Scientist: The target is a bacterial 6-phospho-beta-glucosidase, with this sequence: MQALKIAVIGGGSSYTPELIEGIIVRYEQLPVTELALVDVESGREKVEIIAALTRRMLKHKGLEQVAVSVHFTLDEAIRGASFVLTQLRVGQAGGARRR

The starting binder is this nanobody: QVQLQESGGGLVQAGGSLRLSCAASGNTFSINLVGWYRQAPGKERELVASIFSVGVTYYADSVKGRFTISRDNAKNTVYLQMNSLKPEDTAVYYCAASTDQIIVPKNYRKGPFDYWGQGTQVTVSS

The two are predicted to dock like this:
Amino acid sequence: MQALKIAVIGGGSSYTPELIEGIIVRYEQLPVTELALVDVESGREKVEIIAALTRRMLKHKGLEQVAVSVHFTLDEAIRGASFVLTQLRVGQAGGARRR
Amino acid sequence: QVQLQESGGGLVQAGGSLRLSCAASGNTFSINLVGWYRQAPGKERELVASIFSVGVTYYADSVKGRFTISRDNAKNTVYLQMNSLKPEDTAVYYCAASTDQIIVPKNYRKGPFDYWGQGTQVTVSS
């Protein structure tokens, strides 16, 4: 299987599960081998929760072979990545997400 | 459309410090990534540092430990704090912004950056 790593910047975002679901739905066309979630250190709790959720979503779809990693430096997260998904900052007062 | 305006360039002695500012206007809420590039005479433009809207940063090896990129979302401004400056840091520094949600890392020199400032000169004398 050819390596296909996707790094998700801001992996602790509340919108990350929706991105992950979209990747899973397209697995036949885009057979991801690793999902690397990266965030700032202050977001550690959220990104670890999202990583656990991601692993449960993968297990539910029979895709436990897909590695899920958590990073707090960009270099680690993007090493070997085929794509980098960016996200806007979420959840601060006065910084509400816009559609 | 996004407009970028650099400021803070100038002449500084080796070992000194300088802070560049990149003020963004327009559709600033859609900016996912801001980068600082530099181009010295006769050289290709190189990425110096970048910061994602969520705060994750990148630094070129040549500036690690000396330069710090930061973001003030309330002011829509990204800063590049340059300490321990050397003559080889002399260049025109450009601010660049991307609104792309998907980036292909191996093509980063062609850039996810659609918006560029006009540049600010930094000159480091010995």

All structures and binding effects here are computed predictions, not experimental measurements.

Numbering sequentially along each chain, should changing the binder's V to E at position 54 make it bind worse than the starting design?

Colleague: Yes, it is predicted to bind worse. V54, in CDR2, rests against the target's I9, G10 and R89, and the variant cannot be placed reliably. A charge beside nonpolar I9 is probably costly, even with R89 nearby. The starting design remains the running best.

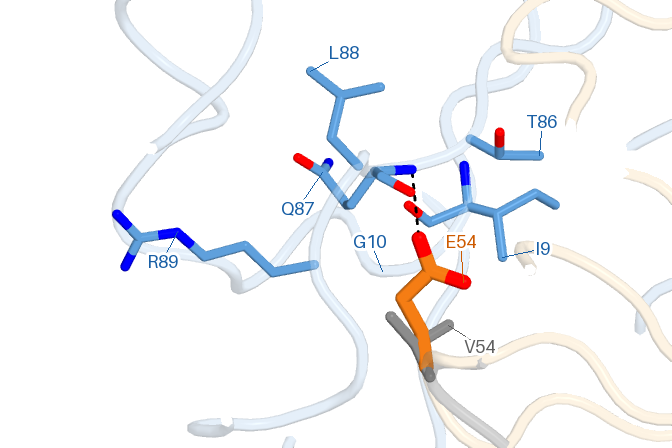
V to E at position 54 near the target's I9, G10 and R89, with the old side chain gray, the new one orange and target residues blue. These views use one predicted model apiece and draw its polar contacts as dashes; the text counts only contacts that most of the models share.

Scientist: Would G to S at position 55, with Q to G at position 101, make binding worse or better?

Colleague: Far worse in the prediction, with no dependable binding arrangement. G55 in CDR2 only grazes the target's V40, while Q101 in CDR3 hydrogen-bonds to the target's T86, partly backbone to backbone. Glycine may allow a bend that serine resists, but the two changes cannot be separated.

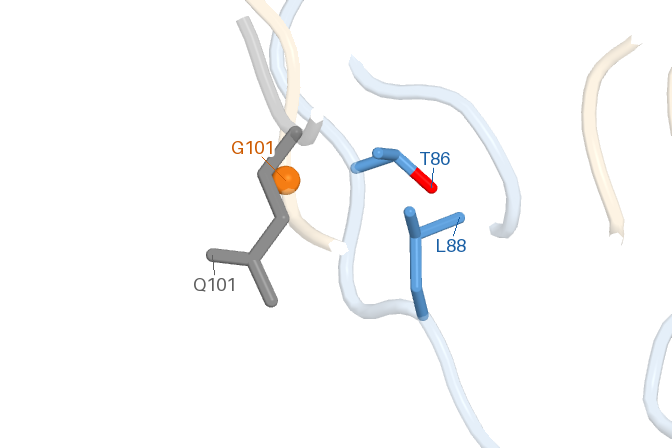
Q to G at position 101, with the target's T86 and L88.

Scientist: Would P to V at position 105 improve the binder?

Colleague: Probably not; predicted binding looks unchanged. P105 in CDR3 lies along the target's A81, S82, F83 and V84. Valine has the backbone NH that proline lacks and gains a backbone hydrogen bond with S82, but loses V84. These may cancel, and proline stays.

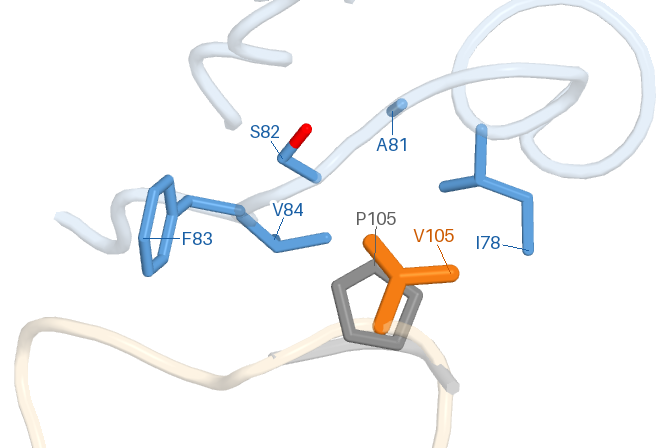
P to V at position 105, beside the target's A81, S82, F83 and V84.

Scientist: How does I to N at position 31 fare against the running best?

Colleague: It is predicted to fare worse, and its placement is uncertain. I31 in CDR1 has no consistent contact with the target, so contacts don't explain this. It may help shape the loop.

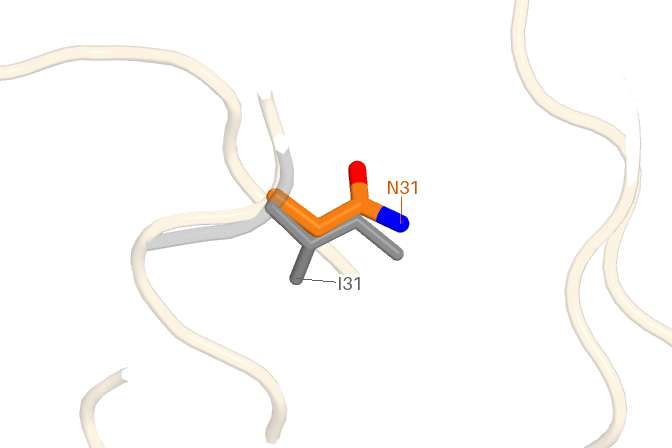
I to N at position 31, with no target residue close enough to draw.

Scientist: Do V to Y at position 56 and D to S at position 100 make the binder stickier?

Colleague: No, far less sticky by prediction, with no convincing complex. V56 in CDR2 nestles among the target's I9, V38, D39 and L74, where tyrosine may be too bulky. D100 in CDR3 has a backbone-mediated hydrogen bond with the target's T86. Either change could be responsible.

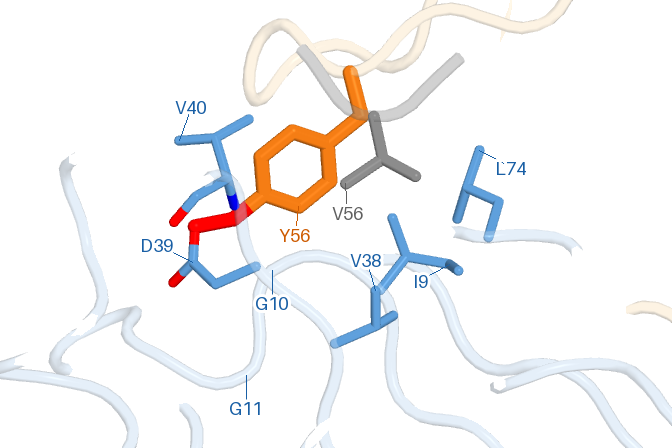
V to Y at position 56, among the target's I9, V38, D39 and L74.

Scientist: In deciding what to keep, should we expect weaker binding from V to T at position 104?

Colleague: No, it should be about the same. Both similarly shaped side chains merely brush the target's S82, so this CDR3 position seems to tolerate polarity. Elsewhere, the binder's N32 and V54 pick up the target's L88 and Q87, while its V56 and P105 lose V38 and F83. The change is not kept.

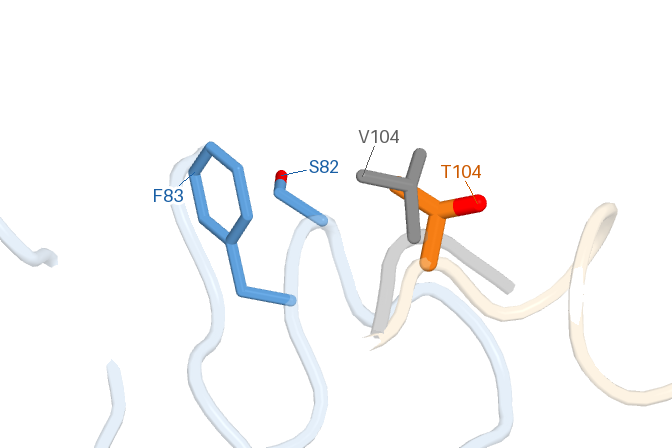
V to T at position 104, near the target's S82 and F83.

Scientist: Suppose we combine N to H at position 32, F to G at position 52, S to Y at position 53 and V to T at position 54. Worse or better?

Colleague: Predicted to be far worse, without a trustworthy fit. N32 in CDR1 hydrogen-bonds to the target's T86. In CDR2, F52 covers the target's I9, L74 and T86, S53 skims Q87 and L88, and V54 meets I9, G10 and R89. Removing the F52 ring plausibly leaves a hydrophobic gap, though no single change can be blamed.

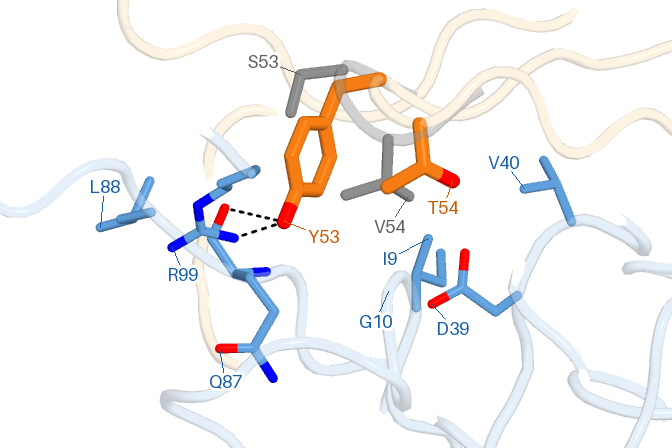
V to T at position 54 and S to Y at position 53, near the target's I9, G10, Q87 and L88.

Scientist: Would it help to combine F to L at position 29, V to T at position 54, V to A at position 56 and I to N at position 103?

Colleague: Probably not; the prediction is far worse and gives no reliable placement. F29 in CDR1 leans on the target's R98, and both valines touch its I9. I103 in CDR3 pairs its backbone with the target's V84 and rests on T86. Each replacement is smaller or more polar, so together they probably erode the nonpolar contact.

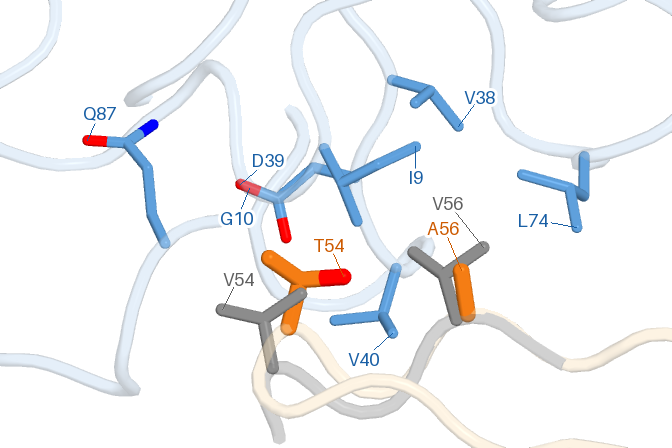
V to T at position 54 and V to A at position 56, laid onto the earlier design's pose near the target's I9, G10 and V38.

Scientist: How does S to W at position 53, with V to D at position 54, compare with the running best?

Colleague: It fares far worse in the prediction, with no settled position on the target. Tryptophan may crowd the target's Q87 and L88, which serine just reaches. Aspartate puts a charge where valine meets the target's I9, as glutamate did, though its own share is unknown.

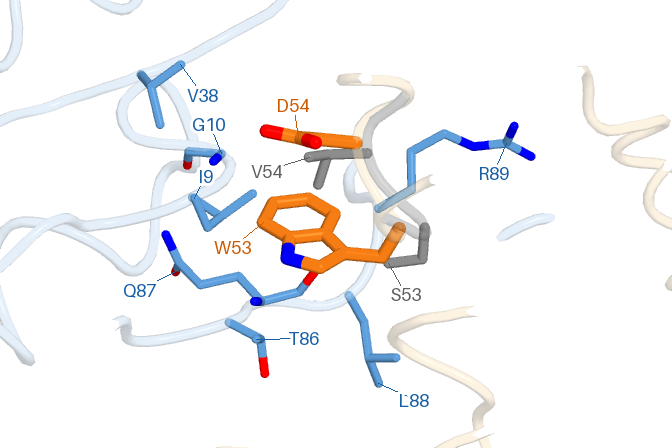
V to D at position 54 and S to W at position 53, laid onto the earlier design's pose near the target's I9, Q87, L88 and R89.

Scientist: Does F to M at position 52 make it stickier?

Colleague: No, it is predicted to be far less sticky, and the complex becomes uncertain. Methionine is hydrophobic too, so greasiness alone seems insufficient. The target's I9, L74 and T86 probably suit a broad, rigid ring better than a flexible chain.

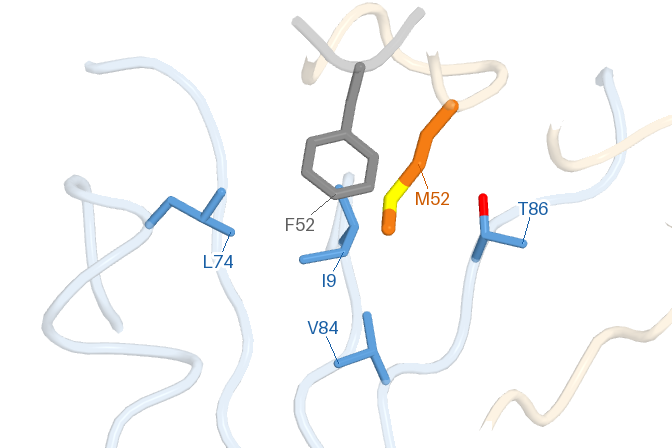
F to M at position 52, with the target's I9, L74, V84 and T86.

Scientist: Should the variant with I to P at position 103 and P to Y at position 105 bind worse than the running best?

Colleague: Yes, far worse by prediction, with no credible docking. Proline cannot donate a backbone hydrogen bond, which could disrupt the pairing of I103 with the target's V84. Tyrosine may also be too large where P105 lies along the target's A81 to V84. Neither effect is isolated.

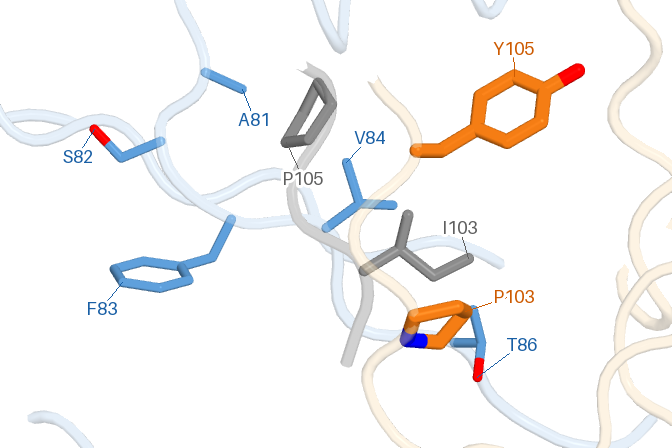
P to Y at position 105 and I to P at position 103, laid onto the earlier design's pose beside the target's A81 to V84 and T86.

Scientist: Would Y to F at position 108 and R to Y at position 109 make binding worse or better?

Colleague: Better, as predicted, and this becomes the running best. Neither original CDR3 residue touches the target consistently. Now F108 sits against the target's helical L74 and I78, and Y109 against I78. The binder's N32 also gains L88, while its P105 loses F83. Covering the hydrophobic helix face probably helps, though the credit belongs to the pair.

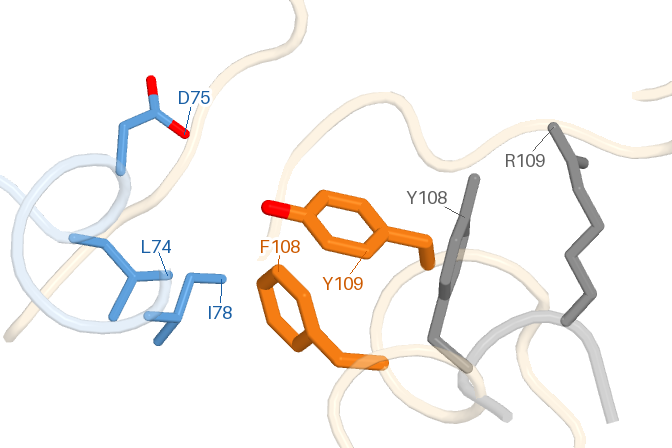
Y to F at position 108 and R to Y at position 109, beside the target's L74, D75 and I78.

Scientist: On that background, would P to V at position 105 improve it?

Colleague: Probably, yes; predicted binding improves, giving a new running best. Here proline's only firm partner is the target's A81. Valine reaches I78, A81, S82 and F83, and bonds to the S82 backbone. The binder's F52 gains V84, although V56 loses L74 and Y109 loses I78. This change was neutral earlier, so its value seems to depend on its neighbours: proline now has less contact to give up.

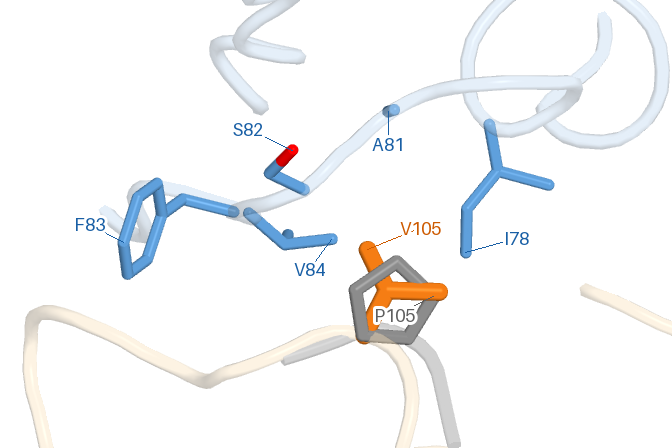
P to V at position 105, with the target's I78, A81, S82 and F83.

Scientist: How does V to A at position 56, with I to L at position 102, fare?

Colleague: It is predicted to fare worse. V56 fits against the target's I9, V38 and D39, whereas alanine only grazes I9 and L74. In CDR3, L102 keeps the target's L85 and adds F83. The binder's V54 trades G10 for Q87, and F108 loses L74. Its framework N73 hydrogen-bonds to the target's R89, but its R71 brings a like charge close. Lost packing at 56 is a plausible, unisolated cause.

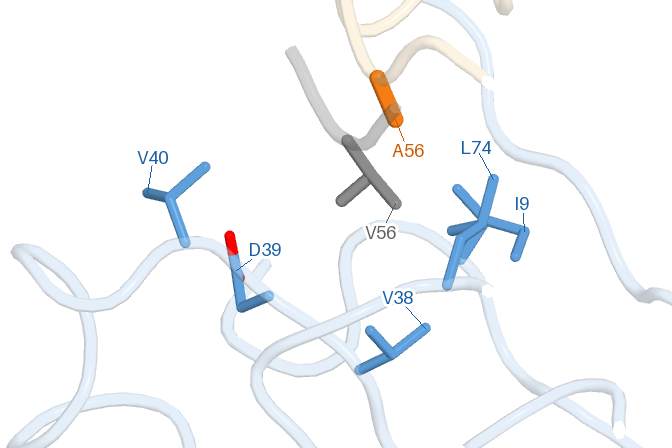
V to A at position 56, near the target's I9, V38, D39 and L74.

Scientist: Do T to D at position 57 and F to N at position 108 make it stickier?

Colleague: No, far less sticky in the prediction, which finds no secure placement. T57 in CDR2 lightly touches the target's L74, and F108 covers L74 and I78. Both replacements bring more polar groups to that hydrophobic surface, probably a poor match.

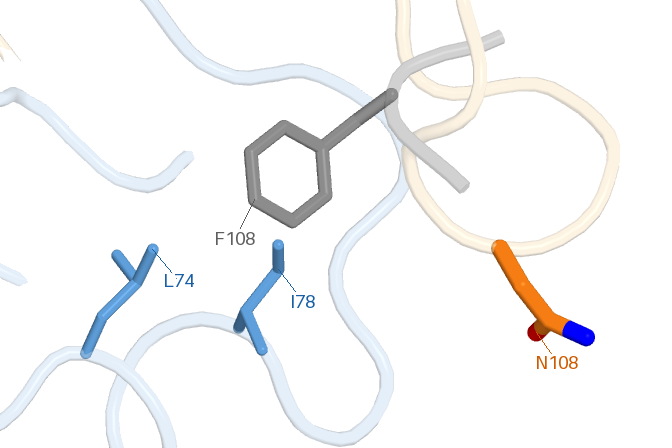
F to N at position 108, laid onto the earlier design's pose beside the target's L74 and I78.

Scientist: Take F to L at position 29, N to H at position 32, T to Y at position 57 and I to G at position 102. Should that bind worse?

Colleague: Yes, it should be far worse, and its position is unresolved. F29 and T57 only skim the target's L88 and L74, respectively. N32 hydrogen-bonds to the target's T86 and touches L88, and I102 rests on L85. Disturbing these firmer contacts may matter more, but the effects are entangled.

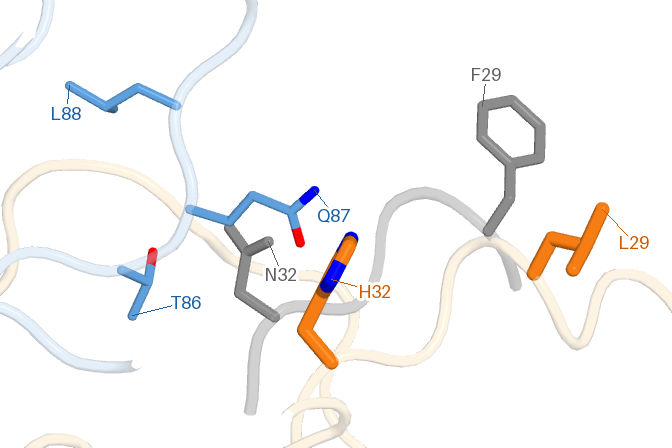
N to H at position 32 and F to L at position 29, near the target's T86, Q87 and L88.

Scientist: Would V to L at position 54, with G to D at position 55, be worse or better?

Colleague: Far worse, according to the prediction. Leucine keeps the target's G10 but loses I9, while aspartate, like glycine, just brushes V40. The binder also loses the N32 hydrogen bond to T86 and the V56 contact with V38. A longer side chain or the loss of glycine's flexibility may unseat CDR2.

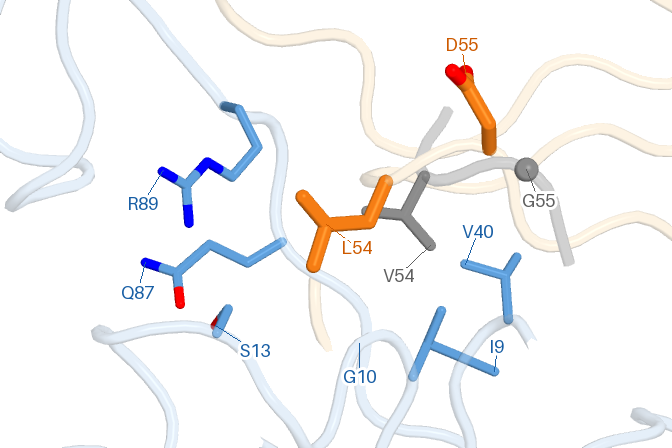
V to L at position 54 and G to D at position 55, near the target's I9, G10 and V40.

Scientist: Would Q to G at position 101, V to R at position 104, K to P at position 106 and P to A at position 112 improve the binder?

Colleague: Probably, yes; these CDR3 changes are predicted to bind better and are kept. G101 preserves the hydrogen bonds with the target's T86, so glutamine's side chain seems dispensable. R104 lies against the target's F83, as valine did. P106 gains a faint touch on S82, and position 112 still has no steady contact. The contacts hardly explain the gain; loop shape might.

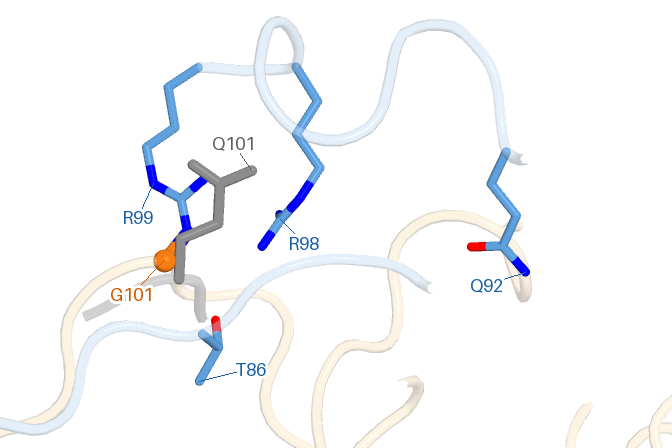
Q to G at position 101, with the target's T86, Q92, R98 and R99.

Scientist: Which design is best overall?

Colleague: That variant, which also carries V105, F108 and Y109. It is predicted to bind far better than the start, with a confidently modelled interface: QVQLQESGGGLVQAGGSLRLSCAASGNTFSINLVGWYRQAPGKERELVASIFSVGVTYYADSVKGRFTISRDNAKNTVYLQMNSLKPEDTAVYYCAASTDGIIRVPNFYKGAFDYWGQGTQVTVSS

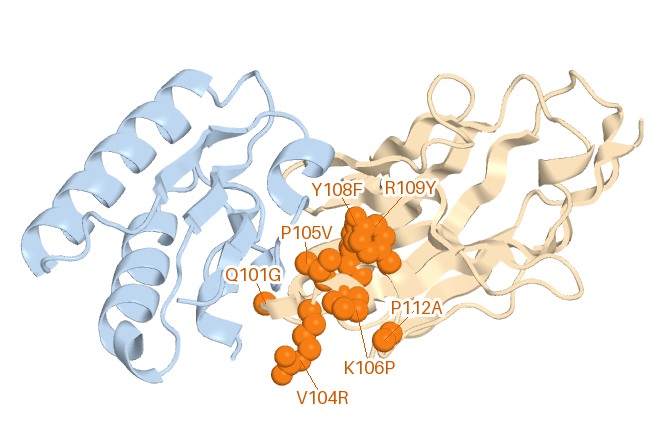
The whole final complex, with the target pale blue, the binder pale orange and side chains that differ from the start as orange spheres.

Scientist: What does this target want from a binder?

Colleague: The predictions favor hydrophobic cover with a close fit. In the binder, that means a ring at 52 over the target's I9, L74, V84 and T86, compact valines at 54 and 56 beside I9, and F108 on L74 and I78, introduced together with Y109.

They also favor backbone hydrogen bonds from the binder's G101, I103 and V105 to the target's T86, V84 and S82, with I102 covering F83 and L85. The binder's N32 adds a hydrogen bond to T86, and its framework K64 a salt bridge with D75. Positions 101 and 104 look tolerant.

The clearest things to avoid are losing the ring at 52, adding negative charge at 54 and putting asparagine at 31. On evidence from combined changes only, the predictions also disfavor replacing G55 or N32, bulk at 53, resizing 54 or 56, proline at 103 and a small polar residue at 108.